Designing a minibinder against Labeo rohita Pol poly

The target is Pol poly from the fish Labeo rohita, and the sequence used here may be a single domain of it.

Target sequence: MLKVFDRSVYGHEASRQLATLRQGRRSAADFAIEFCTLAATCEWNEPALTARFLEGLTGEIKEEILARDLPSSLDQLVEMGYSPLQIL

The site is mostly helical, with hydrophobic side chains interspersed with charged ones. A 77-residue minibinder meets it mainly through its third helix, with help from its fourth.

Starting design: NNNSSSELVKLSKKELLEKYPELIERMFTITLYLRILEARLKGKASPKVIKEASKEILERAFQAAQKVAEAEAAAAQ

Predicted starting complex, target first:
């Protein structure tokens, strides 16, 4: 058993579900909620999570995200006052 | 047991935000961004629609964090 950060042991089931999760017929927003919930219970690094999230998206929404810079787009939402703390 | 004495772990929104700040923030911002993009692709984006969506999405983010808290509590038993 690895040490302090044996993430493969603690998140094994969630990792399997993340690796196969697809948007399918649900909205991209619904997919994102399910994806983030699974990601919270496994210890993938950020680049792996980002890559898998984008891979699971379909259609025009995927192409719009790839044409933009996702981190910058999210930062812009926060600057506009769309963050959990500012809405509470 | 009838579960009245073994109630589900229920955290307040303040407690959830303190315990799962990155989960809630990330889920909220990504999900809202996607909702905005979807609305724009359908020609239906407006500030009112986005504001109403943001409140709904925040509530869903807290519900998801609560599910994570319940799952972690169950695993700890």
């Amino acid at each position: 058993m690895l040490k302090v950060f044996d993430r493969s042991v603690y998140g094994h089931e969630a990792s399997r579900q993340l690796a196969t999760l697809r948007q399918g017929r649900r909205s991209a927003a619904d997919f994102a909620i399910e994806f983030c919930t699974l990601a919270a219970t496994c210890e993938w690094n950020e680049p792996a999570l980002t890559a898998r999230f984008l891979e699971g998206l379909t259609g025009e929404i995927k192409e719009e995200i790839l044409a933009r810079d996702l981190p910058s787009s999210l930062d812009q939402l926060v600057e506009m006052g769309y963050s959990p703390l500012q809405i509470l | 047991n009838n579960n009245s004495s073994s109630e589900l772990v229920k955290l307040s929104k303040k407690e959830l935000l303190e315990k799962y700040p990155e989960l809630i923030e990330r889920m909220f911002t990504i999900t809202l961004y996607l909702r905005i993009l979807e609305a724009r692709l359908k020609g239906k984006a407006s500030p009112k629609v986005i504001k109403e969506a943001s409140k709904e999405i925040l509530e869903r983010a807290f519900q998801a964090a609560q599910k994570v808290a319940e799952a972690e509590a169950a695993a700890a038993q």

All structures and binding outcomes here are computed predictions, not measurements. Mutated residues always belong to the binder, and each variant is built on and compared with the current lead, initially the starting design.

1. R26Y, T31W and L34F put aromatics along helix 3. Arg26 forms a salt bridge with target Glu46, Thr31 touches target Ala29 and Ile33, and Leu34 meets target Ala28 and Ile65. Predicted affinity is far lower. No reliable pose emerges, perhaps because added bulk compounds the loss of the salt bridge.

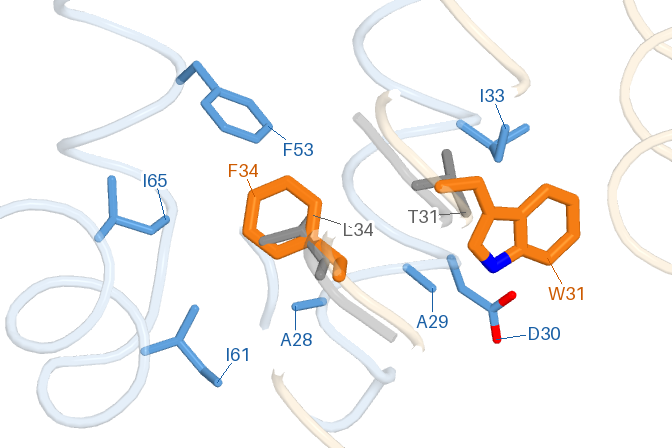
L34F and T31W near target Ala28, Ala29 and Ile33, with old side chains gray, new ones orange and target residues blue. Dashes in these pictures mark polar contacts in a single prediction; a bond that most other predictions lack is treated as absent in the text.

2. L23M changes a leucine lying against target Cys36 and Ala40, and L34Y changes the one beside target Ala28 and Ile65. The variant is predicted to bind far worse and cannot be placed with confidence. Tyrosine may be too large or polar here, though its effect is not separable from the methionine's.

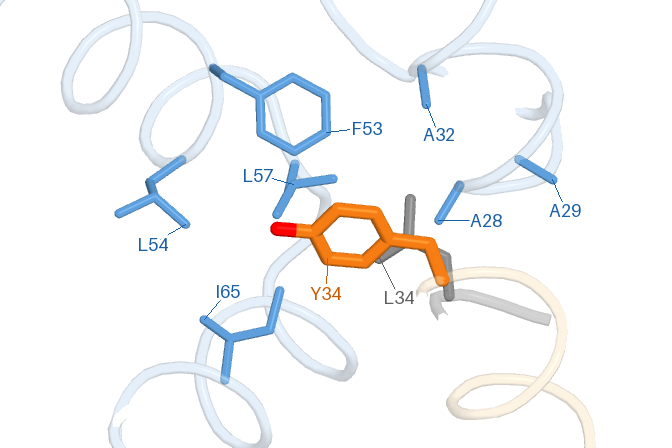
L34Y among target Ala28, Ala32, Phe53 and Ile65.

3. R26F replaces the partner of target Glu46, F28M the ring against target Tyr82, Ser83, Pro84 and Ile87, and L41M a leucine on target Glu60, Ile61 and Glu64. Predicted affinity is lower. Phe26 trades the salt bridge for contact with target Cys36, Met28 retains only Pro84 and Ile87, and Met41 loses Ile61. Any of these losses could contribute.

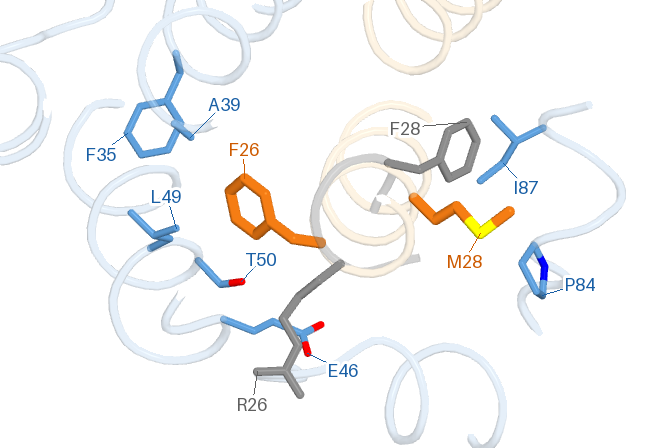
F28M and R26F near target Glu46, Pro84 and Ile87, with the old binder superposed on the new pose.

4. N3K and E7K alter helix 1 residues with no lasting target contact, while R26K swaps the cation facing target Glu46. Predicted binding is essentially unchanged. Lys26 keeps the salt bridge, suggesting that either positive side chain serves, although binder Glu25 loses touch with target Pro84. The starting design remains the current lead.

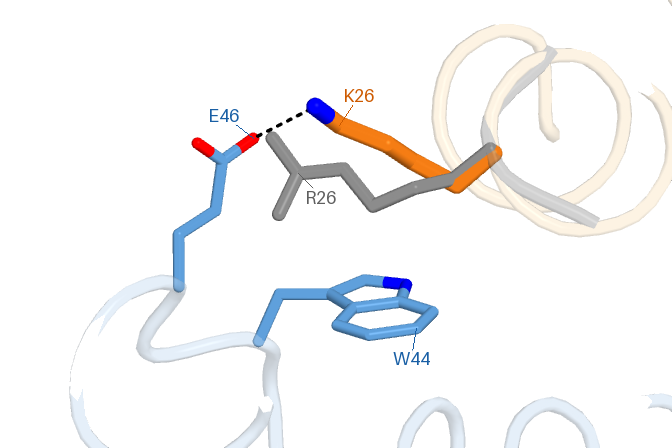
R26K beside target Trp44 and Glu46.

5. R35G removes a side chain that grazes target Ala29, and L58F enlarges one against target Pro84, Ile87 and Leu88. R60Q replaces an arginine that pairs with target Asp30 and rests on Ile33. The result is much lower predicted affinity, without a dependable pose. Glycine may weaken helix 3, and glutamine cannot supply the ion pair.

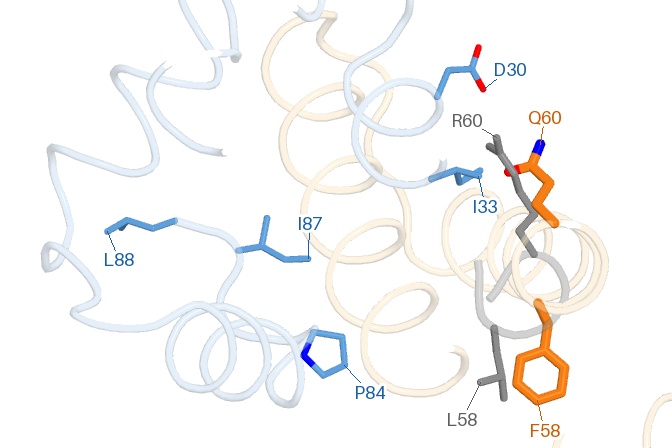
R60Q and L58F with target Asp30, Ile33, Pro84, Ile87 and Leu88.

6. E38F replaces a glutamate hydrogen-bonded to the backbone of target Ala28. It comes with L58S, at the contact with target Pro84, Ile87 and Leu88, and R60K, opposite target Asp30 and Ile33. This variant is predicted to bind much worse. Its placement is uncertain, but losing both a hydrogen-bond acceptor and a hydrophobic side chain is a plausible cause.

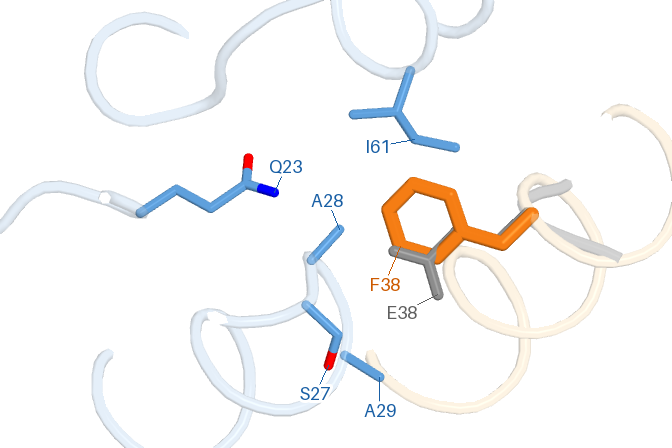
E38F near target Ser27, Ala28 and Ile61, with the variant overlaid on the earlier pose.

7. I30D changes the residue against target Phe53 and Leu74, and L41A shortens the one against target Glu60, Ile61 and Glu64. Predicted affinity falls sharply, and no convincing complex forms. Burying a carboxylate among hydrophobic residues is probably costly, and alanine offers less packing surface.

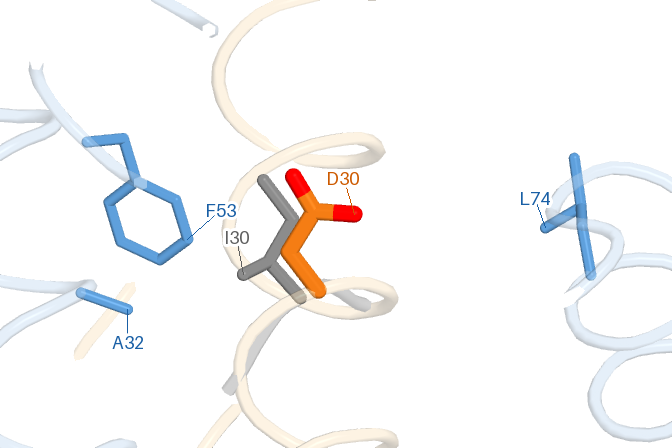
I30D beside target Ala32, Phe53 and Leu74.

8. L32R and L34E put charges where leucines touch target Leu77 and Tyr82, and Ala28 and Ile65, respectively. E38H changes the hydrogen-bond partner of target Ala28. Binding is predicted to be far worse, with no settled pose. The charges probably suit these nonpolar patches poorly.

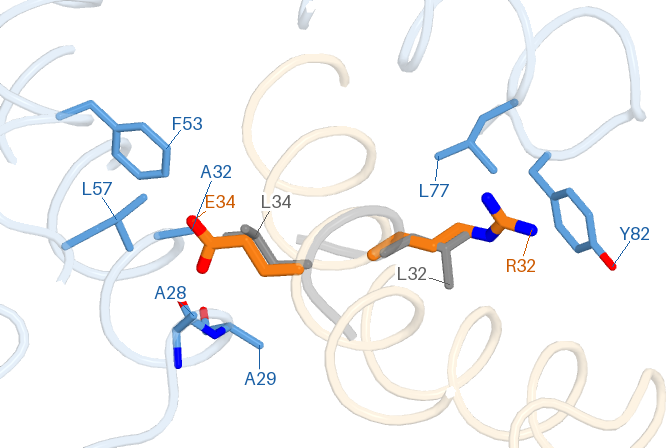
L34E and L32R near target Ala28, Phe53, Leu77 and Tyr82, with the variant overlaid on the earlier pose.

9. F28E replaces the ring on target Tyr82, Ser83, Pro84 and Ile87. L37M alters a contact with target Ile61 and Glu64, and A64T a marginal one with target Ile33 and Thr37. Predicted affinity is much lower. The pose is unresolved; exchanging a packed ring for a charge is a likely, though unisolated, cause.

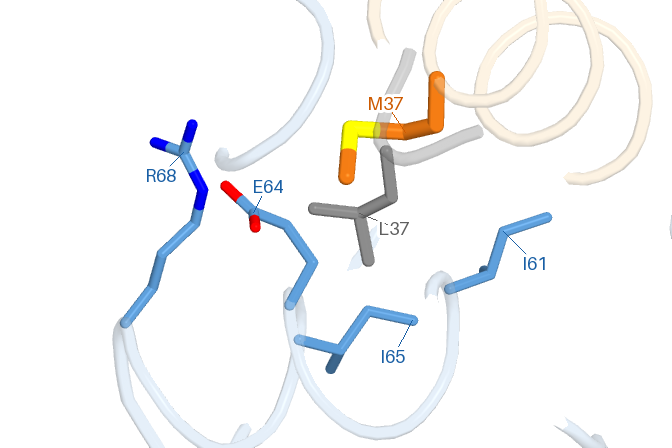
L37M with target Ile61, Glu64, Ile65 and Arg68.

10. M27I changes a methionine on target Ile33 and Cys36, while A64S adds a hydroxyl to the alanine skimming target Ile33 and Thr37. The variant is predicted to bind better and becomes the current lead. Ile27 keeps the Cys36 contact, and Ser64 hydrogen-bonds to target Thr37. Either that bond or the less flexible isoleucine could explain the gain.

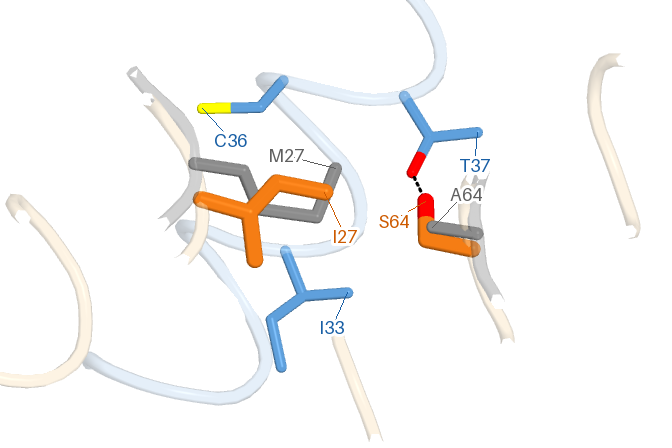
M27I and A64S with target Ile33, Cys36 and Thr37.

11. T29S trims a threonine that brushes target Leu74, Leu77, Val78 and Tyr82. I57M changes a residue without a stable contact, and V68I extends one just reaching target Thr37, Ala40 and Thr41. Predicted affinity is higher, and all three mutations are carried forward. Ser29 settles against target Val78 and Ile68 against Thr37, while Met57 grazes Ala29. Binder Arg26 adds target Leu74 and a salt bridge to Asp75, and binder Ile36 reaches Tyr82. Binder Leu23, Ile24 and Phe28 lose target Cys36, Pro84 and Tyr82, respectively, so the benefit may come from a broader readjustment.

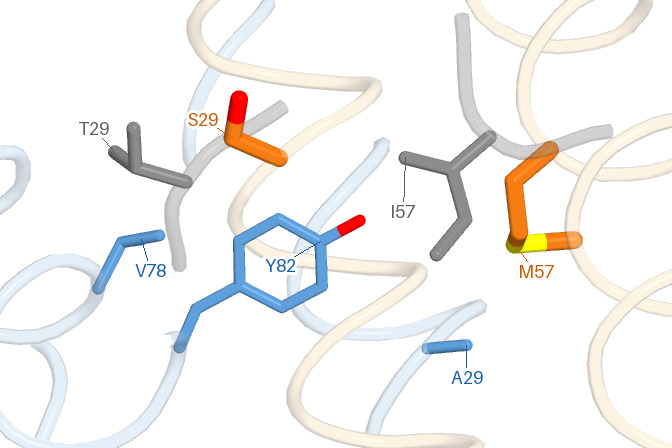
T29S and I57M with target Ala29, Val78 and Tyr82.

12. S6K and E22D affect residues with no persistent target contact, and E38D shortens a glutamate now resting on target Ile61. Predicted affinity stays about level, so the current lead stands. Asp38 still touches Ile61, suggesting that the shorter acid is an adequate substitute.

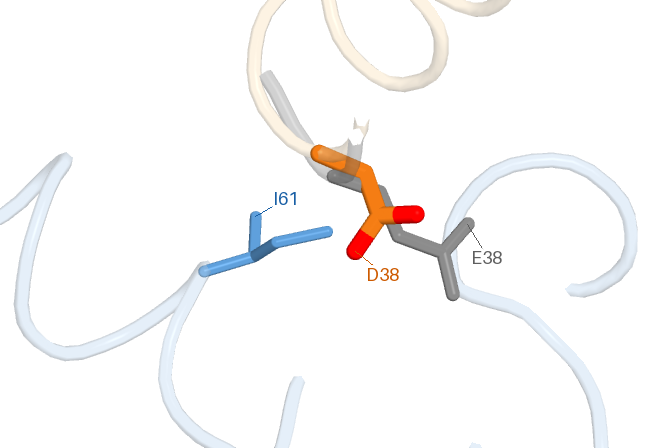
E38D beside target Ile61.

13. R26N replaces the arginine that bridges target Glu46 and Asp75 and touches Cys36 and Leu74. L34A shrinks a leucine on target Ala28, and L37E charges one on target Glu64 and Ile65. The variant is predicted to bind far worse. Asn26 only brushes Cys36, while Ala34 touches Ala28 and Ala29. Glu37 pairs with target Arg68 but sits near the like charge of Glu64. That repulsion and the lost bridges probably outweigh the new pairing.

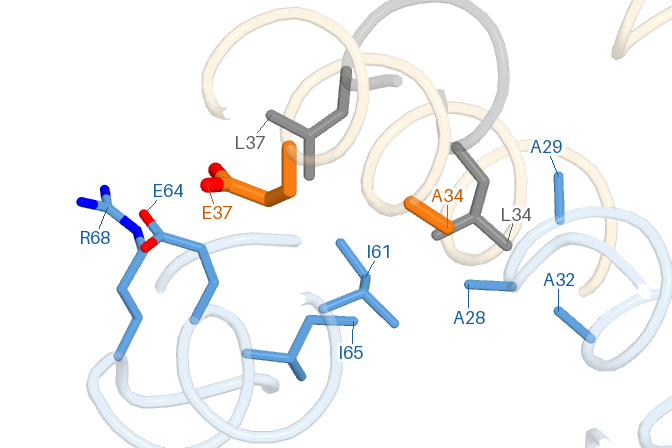
L37E and L34A with target Ala28, Ala29, Glu64 and Arg68.

14. K13P and E56Q change residues lacking steady target contacts, and T31A trims the threonine on target Ala29 and Ile33. Predicted affinity rises, making this the current lead. Ala31 retains Ile33, binder Ile27 now reaches it too, and binder Leu34 gains target Ala29, although contacts with target Tyr82 and Ile65 are lost. The smaller side chain may let helix 3 sit closer, but the other mutations could also matter.

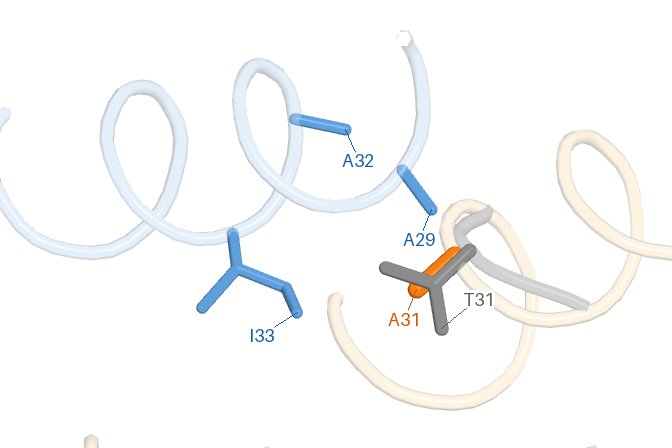
T31A with target Ala29, Ala32 and Ile33.

15. L37P replaces a leucine on target Ile61 and Glu64, R60I the arginine on target Asp30 and Ile33, and E72K a glutamate just within reach of target Arg7. Predicted binding is far weaker, with no trustworthy pose. Proline probably distorts helix 3, and isoleucine cannot keep the salt bridge.

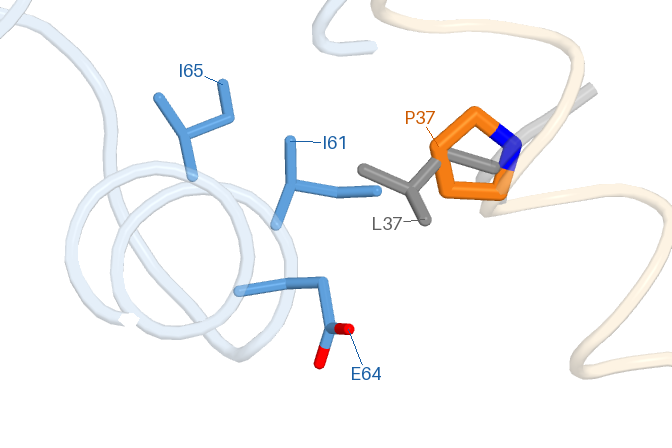
L37P near target Ile61, Glu64 and Ile65, with the variant overlaid on the earlier pose.

16. R26L replaces the partner of target Glu46 and Asp75, L34F enlarges the leucine on target Ala28 and Ala29, and A75Y changes a residue with no regular contact. Predicted affinity is far lower. The pose shifts, with Phe34 entering a pocket that includes target Phe53, Leu57, Ile61 and Leu77, and Tyr75 touching target Val9. Leu26 merely grazes Asp75. The extra hydrophobic contact apparently cannot repay the lost salt bridges and the displacement.

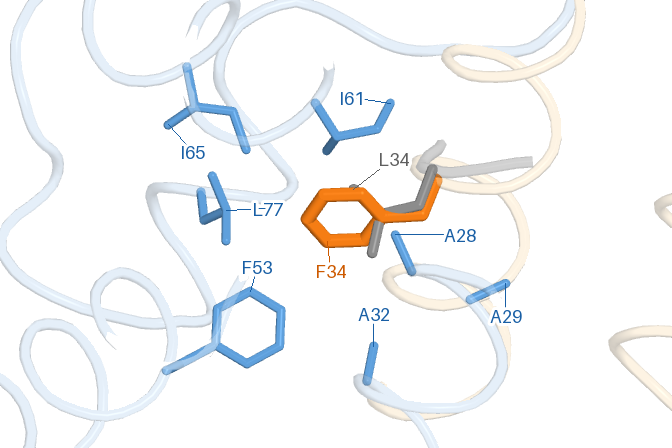
L34F among target Ala28, Phe53, Ile61, Ile65 and Leu77.

17. A31K lengthens the alanine against target Ile33, I36V trims a residue now without a stable contact, and E38M replaces a glutamate lightly touching target Ser27 and Ile61. The variant is predicted to bind much worse and has no well-defined pose. Lysine may crowd position 31, as tryptophan may have done, though neither is tested alone.

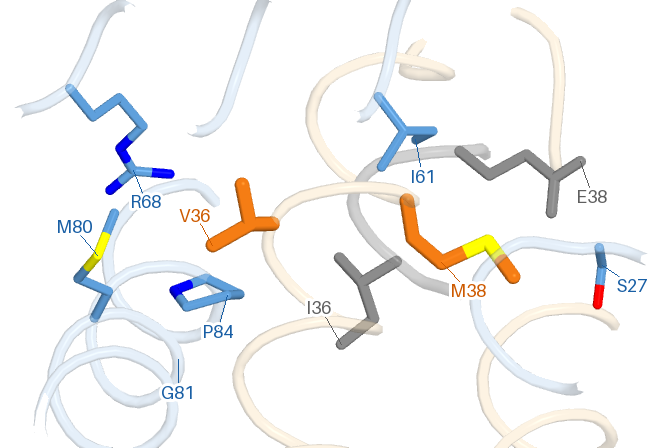
E38M and I36V near target Ser27, Ile61, Met80 and Pro84, with the variant overlaid on the earlier pose.

The best design is variant 14, carrying K13P, M27I, T29S, T31A, E56Q, I57M, A64S and V68I. It is predicted to bind far better than the starting design, with a confidently modelled interface.

Final sequence: NNNSSSELVKLSPKELLEKYPELIERIFSIALYLRILEARLKGKASPKVIKEASKQMLERAFQSAQKIAEAEAAAAQ

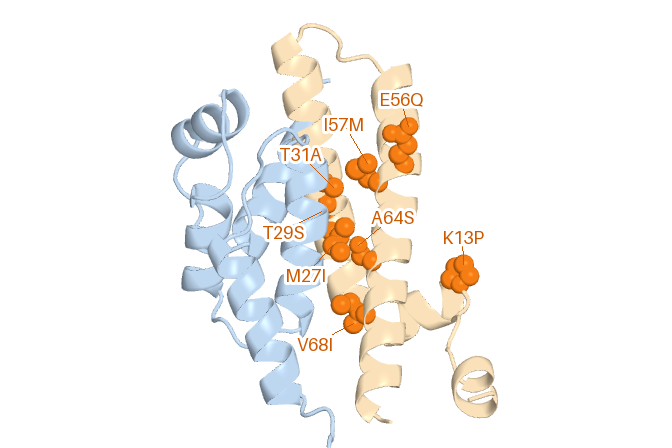
The final complex, with the target pale blue, the binder pale orange and side chains that differ from the start as orange spheres.

The predictions favor a binder whose helix 3 presents medium-sized aliphatic side chains: Ile27 on target Ile33 and Cys36, Ile30 on target Leu77 and Val78, Leu34 on target Ala28 and Ala29, and Leu37 and Leu41 around target Ile61. Small residues suit binder positions 29 and 31. Binder Tyr33, never mutated, hydrogen-bonds to target Arg68 and lies on Met80, Gly81 and Pro84.

Around this core, they favor a positive charge at binder position 26 for target Glu46 and Asp75, Arg60 for target Asp30, and Ser64 and Ile68 for target Thr37. They disfavor charges on the hydrophobic face, aromatics at position 34, bulk at 31, neutral residues at 26 or 60, and proline or glycine within helix 3. Because every variant combines mutations, each of these preferences remains an inference.